# Tuning a minibinder against ribosomal protein uS7c

The target is small ribosomal subunit protein uS7c: MSRRGTAKKKTAKYDPLCRSRLVNMLVNRMMKHGKKSLAYQIFYRAGIDIKQKTEKNPISVLRRAIIRVTPKVVVKTRRKKGKKGKTYKVPIEIKLPQGILLAIRWLLGASRKRSGTNMASQLSSELIDAASKKRGKAIRKKEETHRMAEASRTFAHFR

The starting design is a 63-residue minibinder: MPSEKAKNLIDELEALFAKYVELDKEEDSVTSEERDKHIEEMSKVVRRALKVAKELKKEMAKQ

Predicted structure:
């Protein structure tokens, strides 16, 4: 009966990680191929590693990582007038909710591509780097997006 | 009306955007051995695109 260690239903004790909006958004993005409880466990284990390595609250590290990776502008594709299927790129300012979703996507994608023994370790490393260093892979994606958006601005002048 | 130099810069910038999109799509399929080289190539494209855009802006300012 207790082989699986069923947690009490109703979350009789509220876990602060479950109540964080940013943690919920991250977990929801992770779980598209699995159960929410597994995705939550991955973040929980990453959080333990973050706390051990940085002595900081893992939720604060996640928040800072998301803030640093959130783009302010992205490049969007538009159709050229009179040309079927022809497109060009324009910079578009992005609203904060959509920017946060991109940041989460980039952080998870970067984590999956890191070398490591498991996703929790890889996620911990990426979040720490993004929160405290420029060398995180998700931060590179944000910076490249901004540079390409800056470069695309001249197209609006010459379209 | 853009100059011929400006038109050439615009063409190059369009090619750089097309190259970046191609490299970005390939990113998920490169091997771990190729990953650092792929990242460097993407970075070079981005740096070149920014330089071309700056040069185009300068060419526009001569108008």
């Amino acid at each position: 009966m207790s082989r699986r260690g069923t947690a009490k239903k109703k979350t009789a004790k509220y876990d602060p990680l479950c109540r964080s909006r940013l943690v919920n958004m991250l977990v929801n993005r992770m779980m598209k191929h699995g159960k929410k409880s597994l995705a939550y466990q991955i973040f929980y284990r990453a959080g333990i590693d973050i706390k051990q390595k940085t002595e900081k609250n893992p939720i604060s590290v996640l928040r800072r990582a998301i803030i640093r990776v959130t783009p302010k502008v992205v490049v969007k594709t538009r159709r050229k007038k009179g040309k079927k299927g022809k497109t060009y790129k324009v910079p578009i300012e992005i609203k904060l909710p959509q920017g946060i979703l991109l940041a989460i996507r980039w952080l998870l994608g970067a984590s999956r591509k890191r070398s490591g023994t498991n996703m929790a370790s890889q996620l911990s490393s990426e979040l720490i780097d993004a929160a405290s260093k420029k060398r995180g892979k998700a931060i590179r994606k944000k910076e490249e997006t901004h540079r390409m958006a800056e470069a695309s601005r001249t197209f609006a002048h010459f379209r | 009306m853009p100059s011929e130099k400006a038109k050439n810069l615009i063409d190059e910038l369009e090619a750089l955007f097309a190259k970046y999109v191609e490299l970005d799509k390939e990113e998920d399929s490169v091997t771990s051995e190729e990953r650092d080289k792929h990242i460097e190539e993407m970075s070079k494209v981005v740096r070149r695109a920014l330089k071309v855009a700056k040069e185009l802006k300068k060419e526009m300012a001569k108008q």

The binder's two helices lie against a largely helical site on the target. One end is rich in charge, with K113, K137, R140, K141, E144 and R147. The other is more hydrophobic, with M148, A151, F155 and F158, while V75 and K89 sit on strands nearby. Every residue numbered above 63 belongs to the target, and all substitutions are in the binder.

All structures and binding effects here come from computation, not from experiments. Each mutant is made from the best design so far, the incumbent, and compared with it.

1. V46, on the binder's second helix, rests against the target's E144, R147 and M148. What does V46S do to the predicted strength of the complex? It strengthens it greatly, and the mutant becomes the incumbent. Serine keeps all three neighbors and adds a hydrogen bond to R147, while the binder's S43 gains a backbone hydrogen bond to E144. A small hydroxyl group probably suits these charged surroundings better than valine's methyl groups.

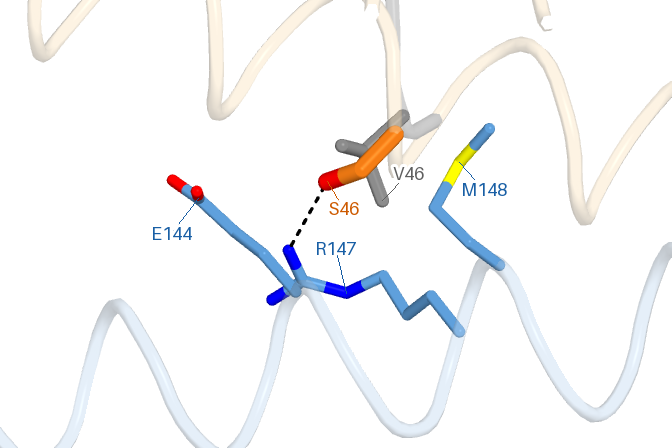
V46S beside E144, R147 and M148, with the old side chain in gray, the new one in orange and target residues in blue. Throughout, dashed lines are the polar contacts of just the one model drawn; the text goes by what most predictions agree on, which may be fewer bonds.

2. One turn along, A49 touches the target's M148. Is the A49F mutant predicted to bind more strongly? No, it appears to bind far more weakly. The model cannot place this binder reliably, so there are no new contacts to read. A plausible explanation is that a phenyl ring cannot fit where alanine's methyl group sits.

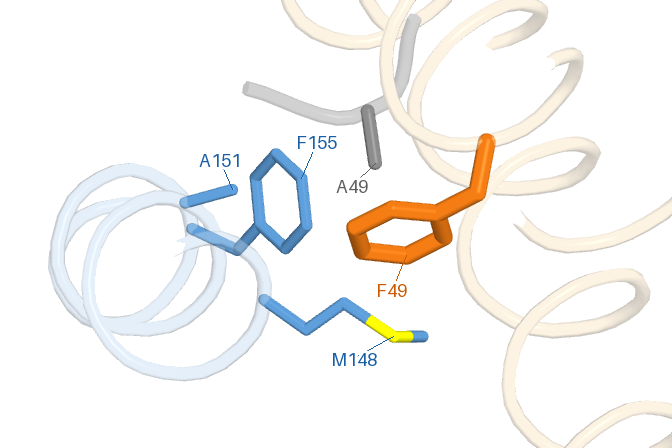
A49F with the target's M148, A151 and F155.

3. F17, on the first helix, nestles among the target's K89, M148, A151, S152 and F155. Would F17M tighten the binder's grip? No, predicted binding stays roughly where it was, and phenylalanine is kept. Methionine still reaches M148, S152 and F155, though it loses K89 and A151. A flexible hydrophobic chain seems able to do much of the ring's job.

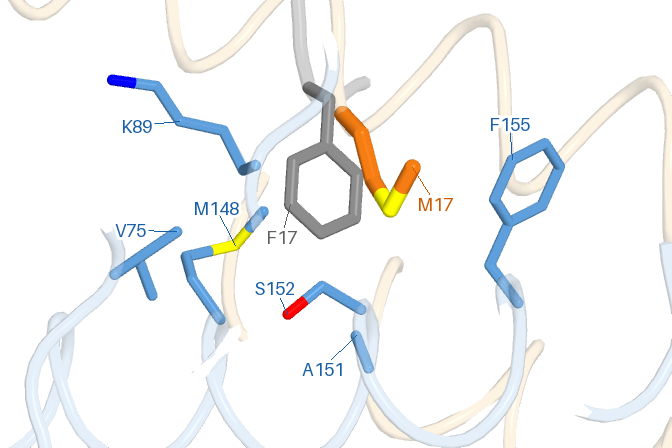
F17M among the target's V75, K89, M148, A151, S152 and F155.

4. V21, also on the first helix, only grazes the target's K89. Is V21Q an improvement over the incumbent? Yes, it is a predicted improvement, and it is carried forward. Glutamine makes similarly faint contact with K89, while the binder's E27 gains a salt bridge to R140. An amide may be a better neighbor for lysine, but the local contacts do not clearly explain the gain.

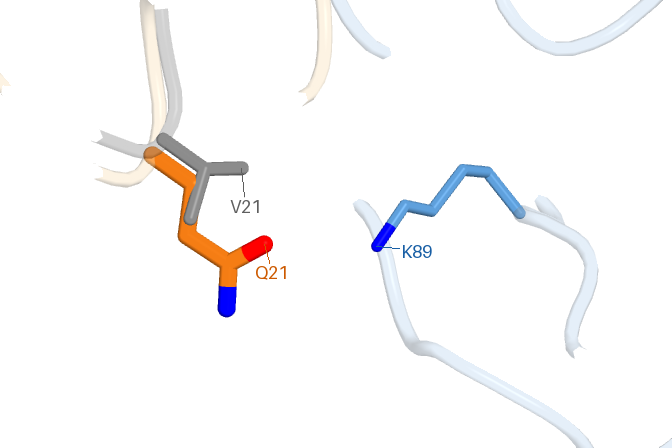
V21Q next to the target's K89.

5. The binder's S43 hydrogen-bonds to the target's E144, and S46 to R147. How does S43D+S46A fare against the incumbent? It is predicted to fare far worse. D43 forms a salt bridge with R147 but brings a negative charge close to E144. A46 still packs against the target without the hydrogen bond, and E27 loses its bridge to R140. Repulsion and the missing bonds could both contribute, but the pair does not separate them.

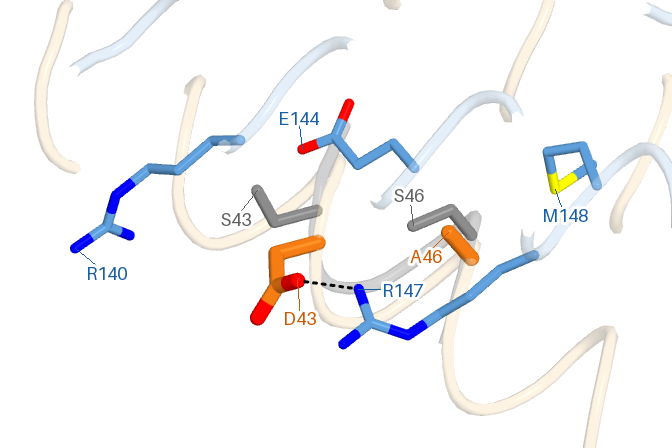
S43D+S46A with the target's R140, E144, R147 and M148.

6. On the first helix, L13 leans on the target's F155, while Y20 hydrogen-bonds to E144 and lies against M148. What does L13D+Y20D do to the complex? It weakens it severely in the prediction, leaving no dependable bound structure. Short, charged aspartates probably make poor replacements for side chains that cover hydrophobic surface, although neither substitution can be blamed individually.

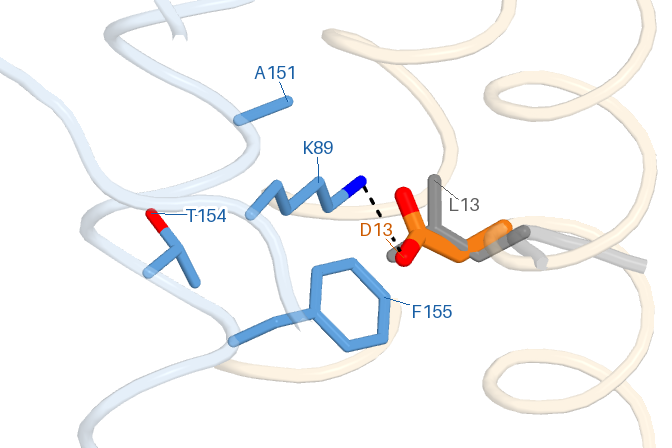
L13D with the target's K89, A151, T154 and F155.

7. L13, with its contact to the target's F155, now changes alone. Is L13W predicted to bind more strongly? No, it appears comparable, so leucine stays. Tryptophan spreads across M148, A151, S152 and F155, and the binder's E14 trades F155 for a salt bridge with K89. Meanwhile F17 loses A151 and S152, suggesting that the larger ring partly takes over surface that was already covered.

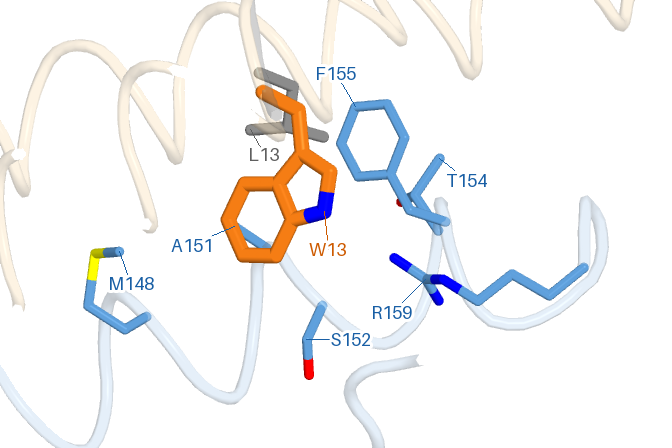
L13W with the target's M148, A151, S152, T154, F155 and R159.

8. E27 on the first helix forms salt bridges with the target's K113, R140 and K141, and A53 on the second touches A151. Would E27Y+A53Y strengthen the grip? No, the modelled grip weakens. Y27 lies against W106, G109, K113 and K141 and hydrogen-bonds to the backbone of W106, while Y53 meets E150, A151, R153 and T154. This added contact may not repay the loss of E27's salt bridges and of the one from D28 to K113, though either tyrosine could be responsible.

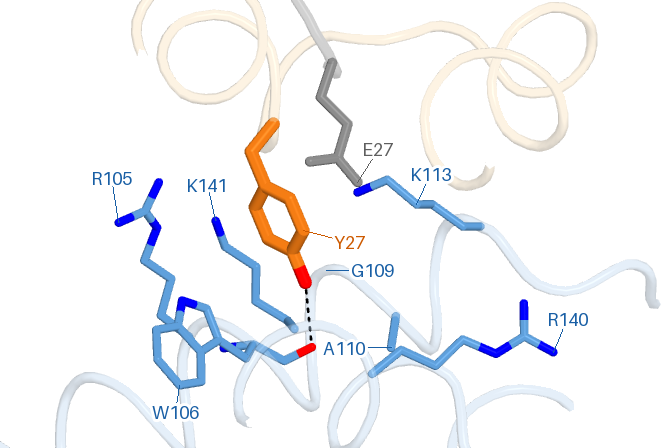
E27Y with target residues including W106, G109, K113, R140 and K141.

9. M42, on the second helix, just brushes the target's R140, K141 and E144. Does M42N improve on the incumbent? No, it is a predicted step backward. Asparagine keeps only a faint contact with E144, and the binder's E27 and D28 lose their salt bridges to R140 and K113, respectively. The effect may be indirect, since asparagine favors helices less than methionine and could unsettle its neighbors.

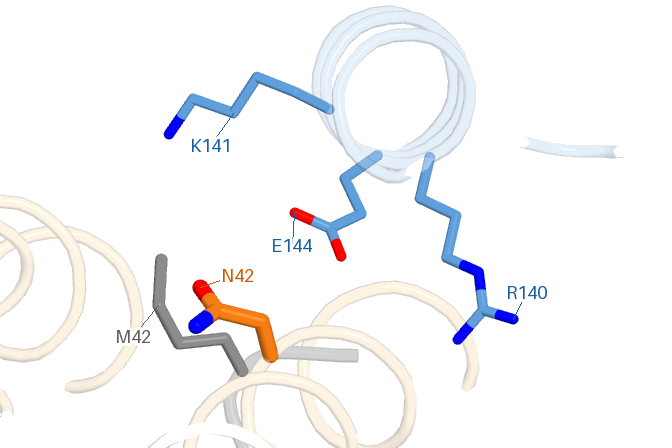
M42N near the target's R140, K141 and E144.

10. Near the binder's C-terminus, M60 sits against the target's F158. How does M60V compare with the incumbent? It fares about equally in the prediction and is not adopted. Valine touches F158 too, so a smaller hydrophobic side chain seems sufficient at this edge of the interface.

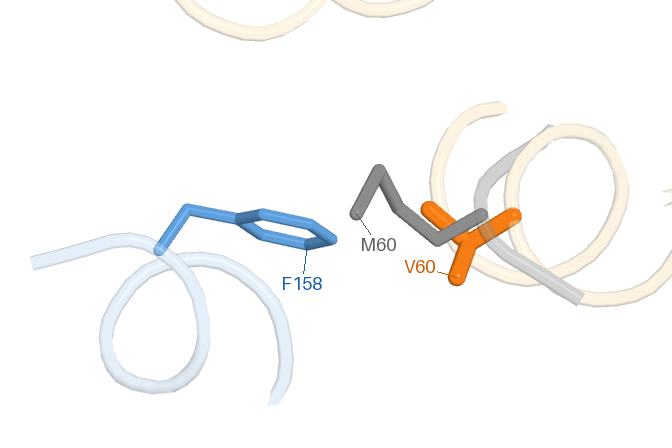
M60V beside the target's F158.

11. On the first helix, E14 touches the target's F155 and D28 forms a salt bridge with K113. What does E14I+D28W do to the computed strength of the complex? It weakens it. Isoleucine keeps the F155 contact, but tryptophan finds no stable partner. Elsewhere, the binder's D36 gains a bridge to K137 as E27 loses R140. Removing an acid beside K113 is a likely cost, though E14I may also contribute.

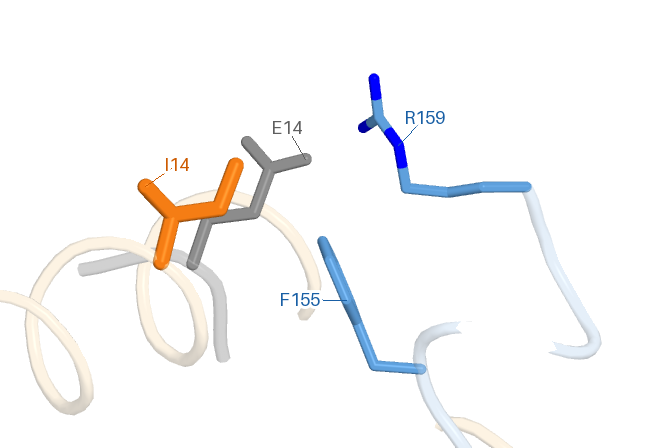
E14I with the target's F155 and R159.

12. M42 still lies at the fringe of the target's R140, K141 and E144. Is M42W expected to bind more strongly? No, it is expected to bind much more weakly. Tryptophan presses against K141 and E144, and despite some new contacts elsewhere, the binder's Y20 loses both its hydrogen bond and its packing with E144. The bulky ring probably crowds that pairing apart.

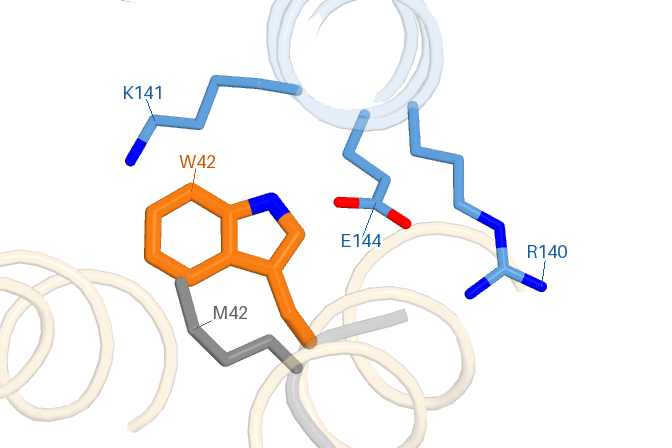
M42W near the target's R140, K141 and E144.

13. S46 sits against the target's E144 and M148 and hydrogen-bonds to R147. Would S46H give a firmer hold? No, the predicted hold is far weaker, and the model settles on no trustworthy arrangement of the complex. Given that serine also outperforms valine here, the space is probably too tight for a ring, even a polar one.

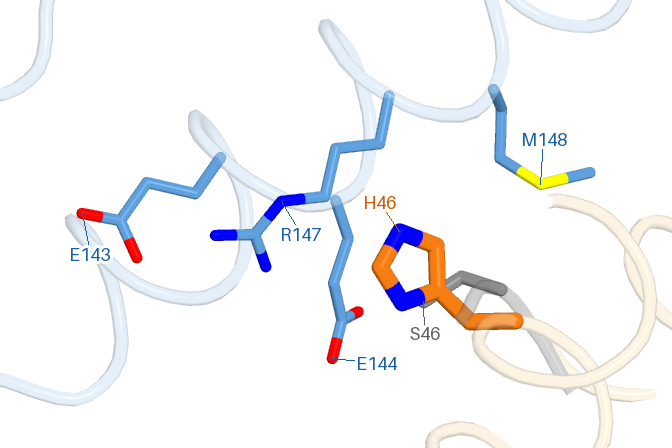
S46H with the target's E143, E144, R147 and M148.

14. D24, within the first helix, forms a salt bridge with the target's K141. Is D24P an improvement? No, it is a large step backward in predicted binding. Proline makes no lasting contact, and the loss spreads along the binder: E27 gives up its bridges to R140 and K141, and D28 its bridge to K113. Besides removing a charge, proline likely distorts the helix that presents these acids.

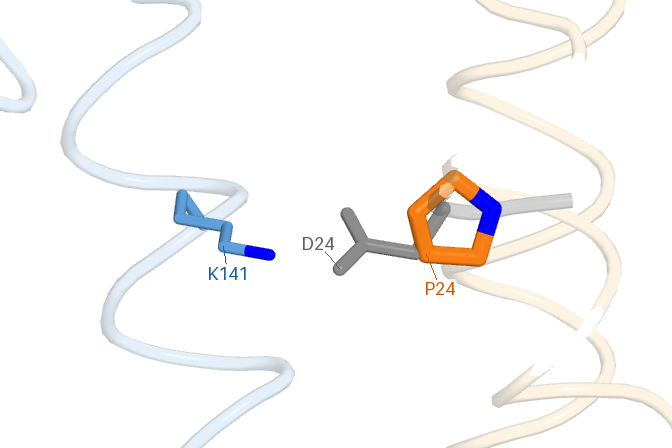
D24P next to the target's K141.

15. Early in the second helix, R35 lies against the target's K113 and I39 against R140. How does R35H+I39Q fare against the incumbent? It is predicted to fare better, and both substitutions are carried forward. H35 hydrogen-bonds to K137, and Q39 to that residue's backbone. K113 exchanges its salt bridges for backbone-mediated hydrogen bonds with the binder's D28, V30 and S32, while E27 loses R140. Less positive charge and more hydrogen bonding plausibly suit this basic patch, but neither substitution can take the credit alone.

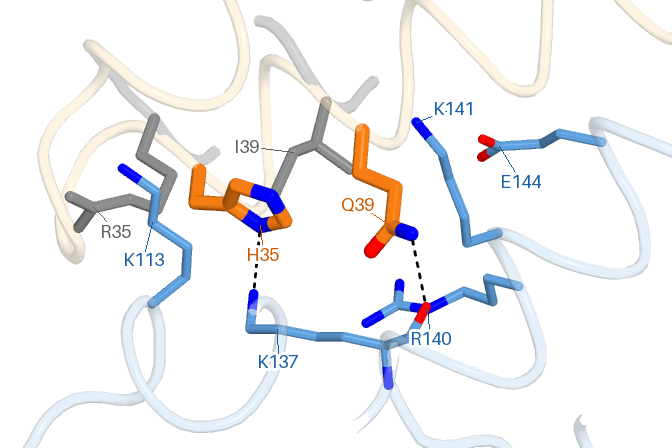
R35H+I39Q with the target's K113, K137, R140, K141 and E144.

16. In the new incumbent, M60 still touches the target's F158. What does M60V do to the complex in this setting? Nothing notable is predicted, and methionine stays. Valine again preserves the contact, which suggests that the changes at the other end of the helix have little bearing here.

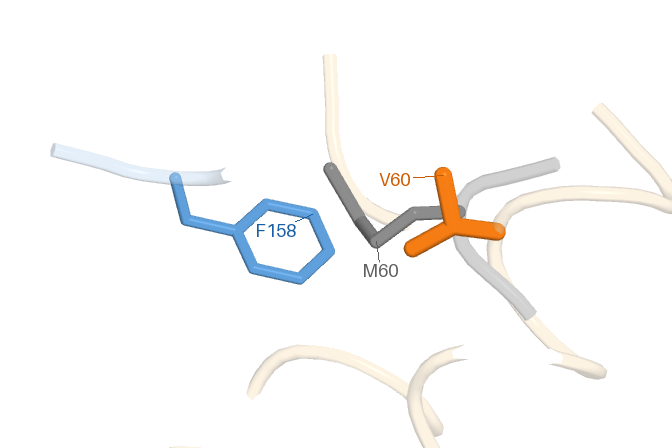
M60V with the target's F158.

17. M42 now makes only glancing contact with the target's K141 and E144. Is M42A predicted to bind more strongly? No, it appears comparable and is not kept. Alanine just skims E144, so methionine's length seems to add little. Alanine favors helices and crowds nothing, which may explain why it is tolerated when asparagine and tryptophan, in the previous incumbent, are not.

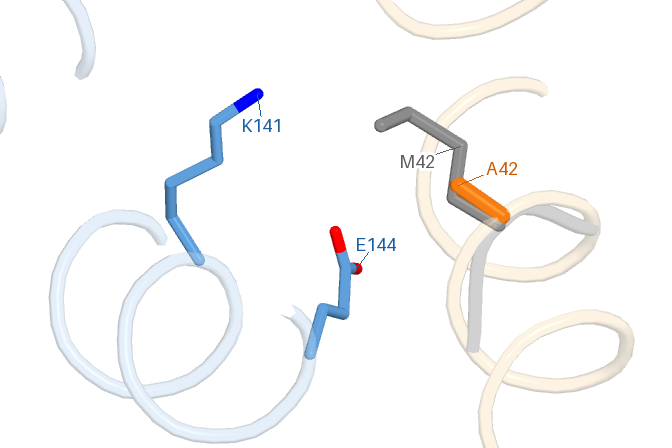
M42A near the target's K141 and E144.

18. L50, on the second helix, lies against the target's R147 and E150. Would L50Q strengthen the grip? No, computed binding stays about level, and leucine remains. Glutamine keeps the contact with R147 and loses E150. Between these charged neighbors, a polar side chain seems to serve about as well as a hydrophobic one.

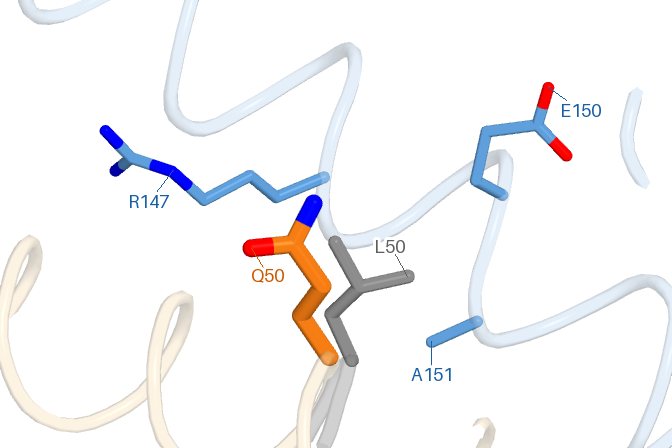
L50Q with the target's R147, E150 and A151.

The best design overall carries V21Q+R35H+I39Q+V46S and is predicted to bind far better than the start. Its sequence is: MPSEKAKNLIDELEALFAKYQELDKEEDSVTSEEHDKHQEEMSKVSRRALKVAKELKKEMAKQ

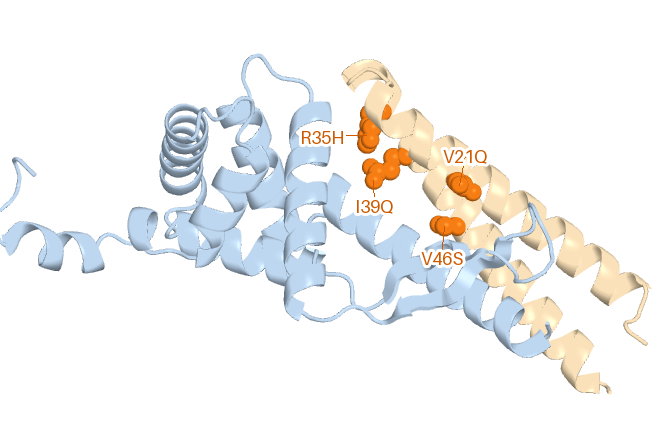
The final complex, with the target in pale blue, the binder in pale orange and the side chains that differ from the start as orange spheres.

The final interface is modelled with confidence, and the predictions favor a binder whose chemistry changes along the site. At the hydrophobic end, the binder's L13, F17, A49, A53 and M60 cover the target's M148, A151, F155 and F158. Nonpolar side chains suit these positions, with latitude in size or shape at 13, 17 and 60, while 49 is best kept small.

In the middle, the predictions favor serine at binder position 46, hydrogen-bonded to the target's R147, with Y20 and S43 holding E144. Glutamine is preferred to valine at 21, where it hydrogen-bonds to the target's K89 in the final model. At the basic end, the favored design sets D24 and E27 against K141, D36 against K137 and D28 beside K113, with the polar pair H35 and Q39 hydrogen-bonding to K137.

The predictions argue against rings at binder positions 42, 46 and 49, asparagine at 42 and proline at 24. The paired substitutions also counsel caution over aspartate facing the target's hydrophobic patch or E144, and over trading the acids at 27 and 28 for aromatics. Against this target, matching the available space and the local charge appears to matter more than touching extra surface.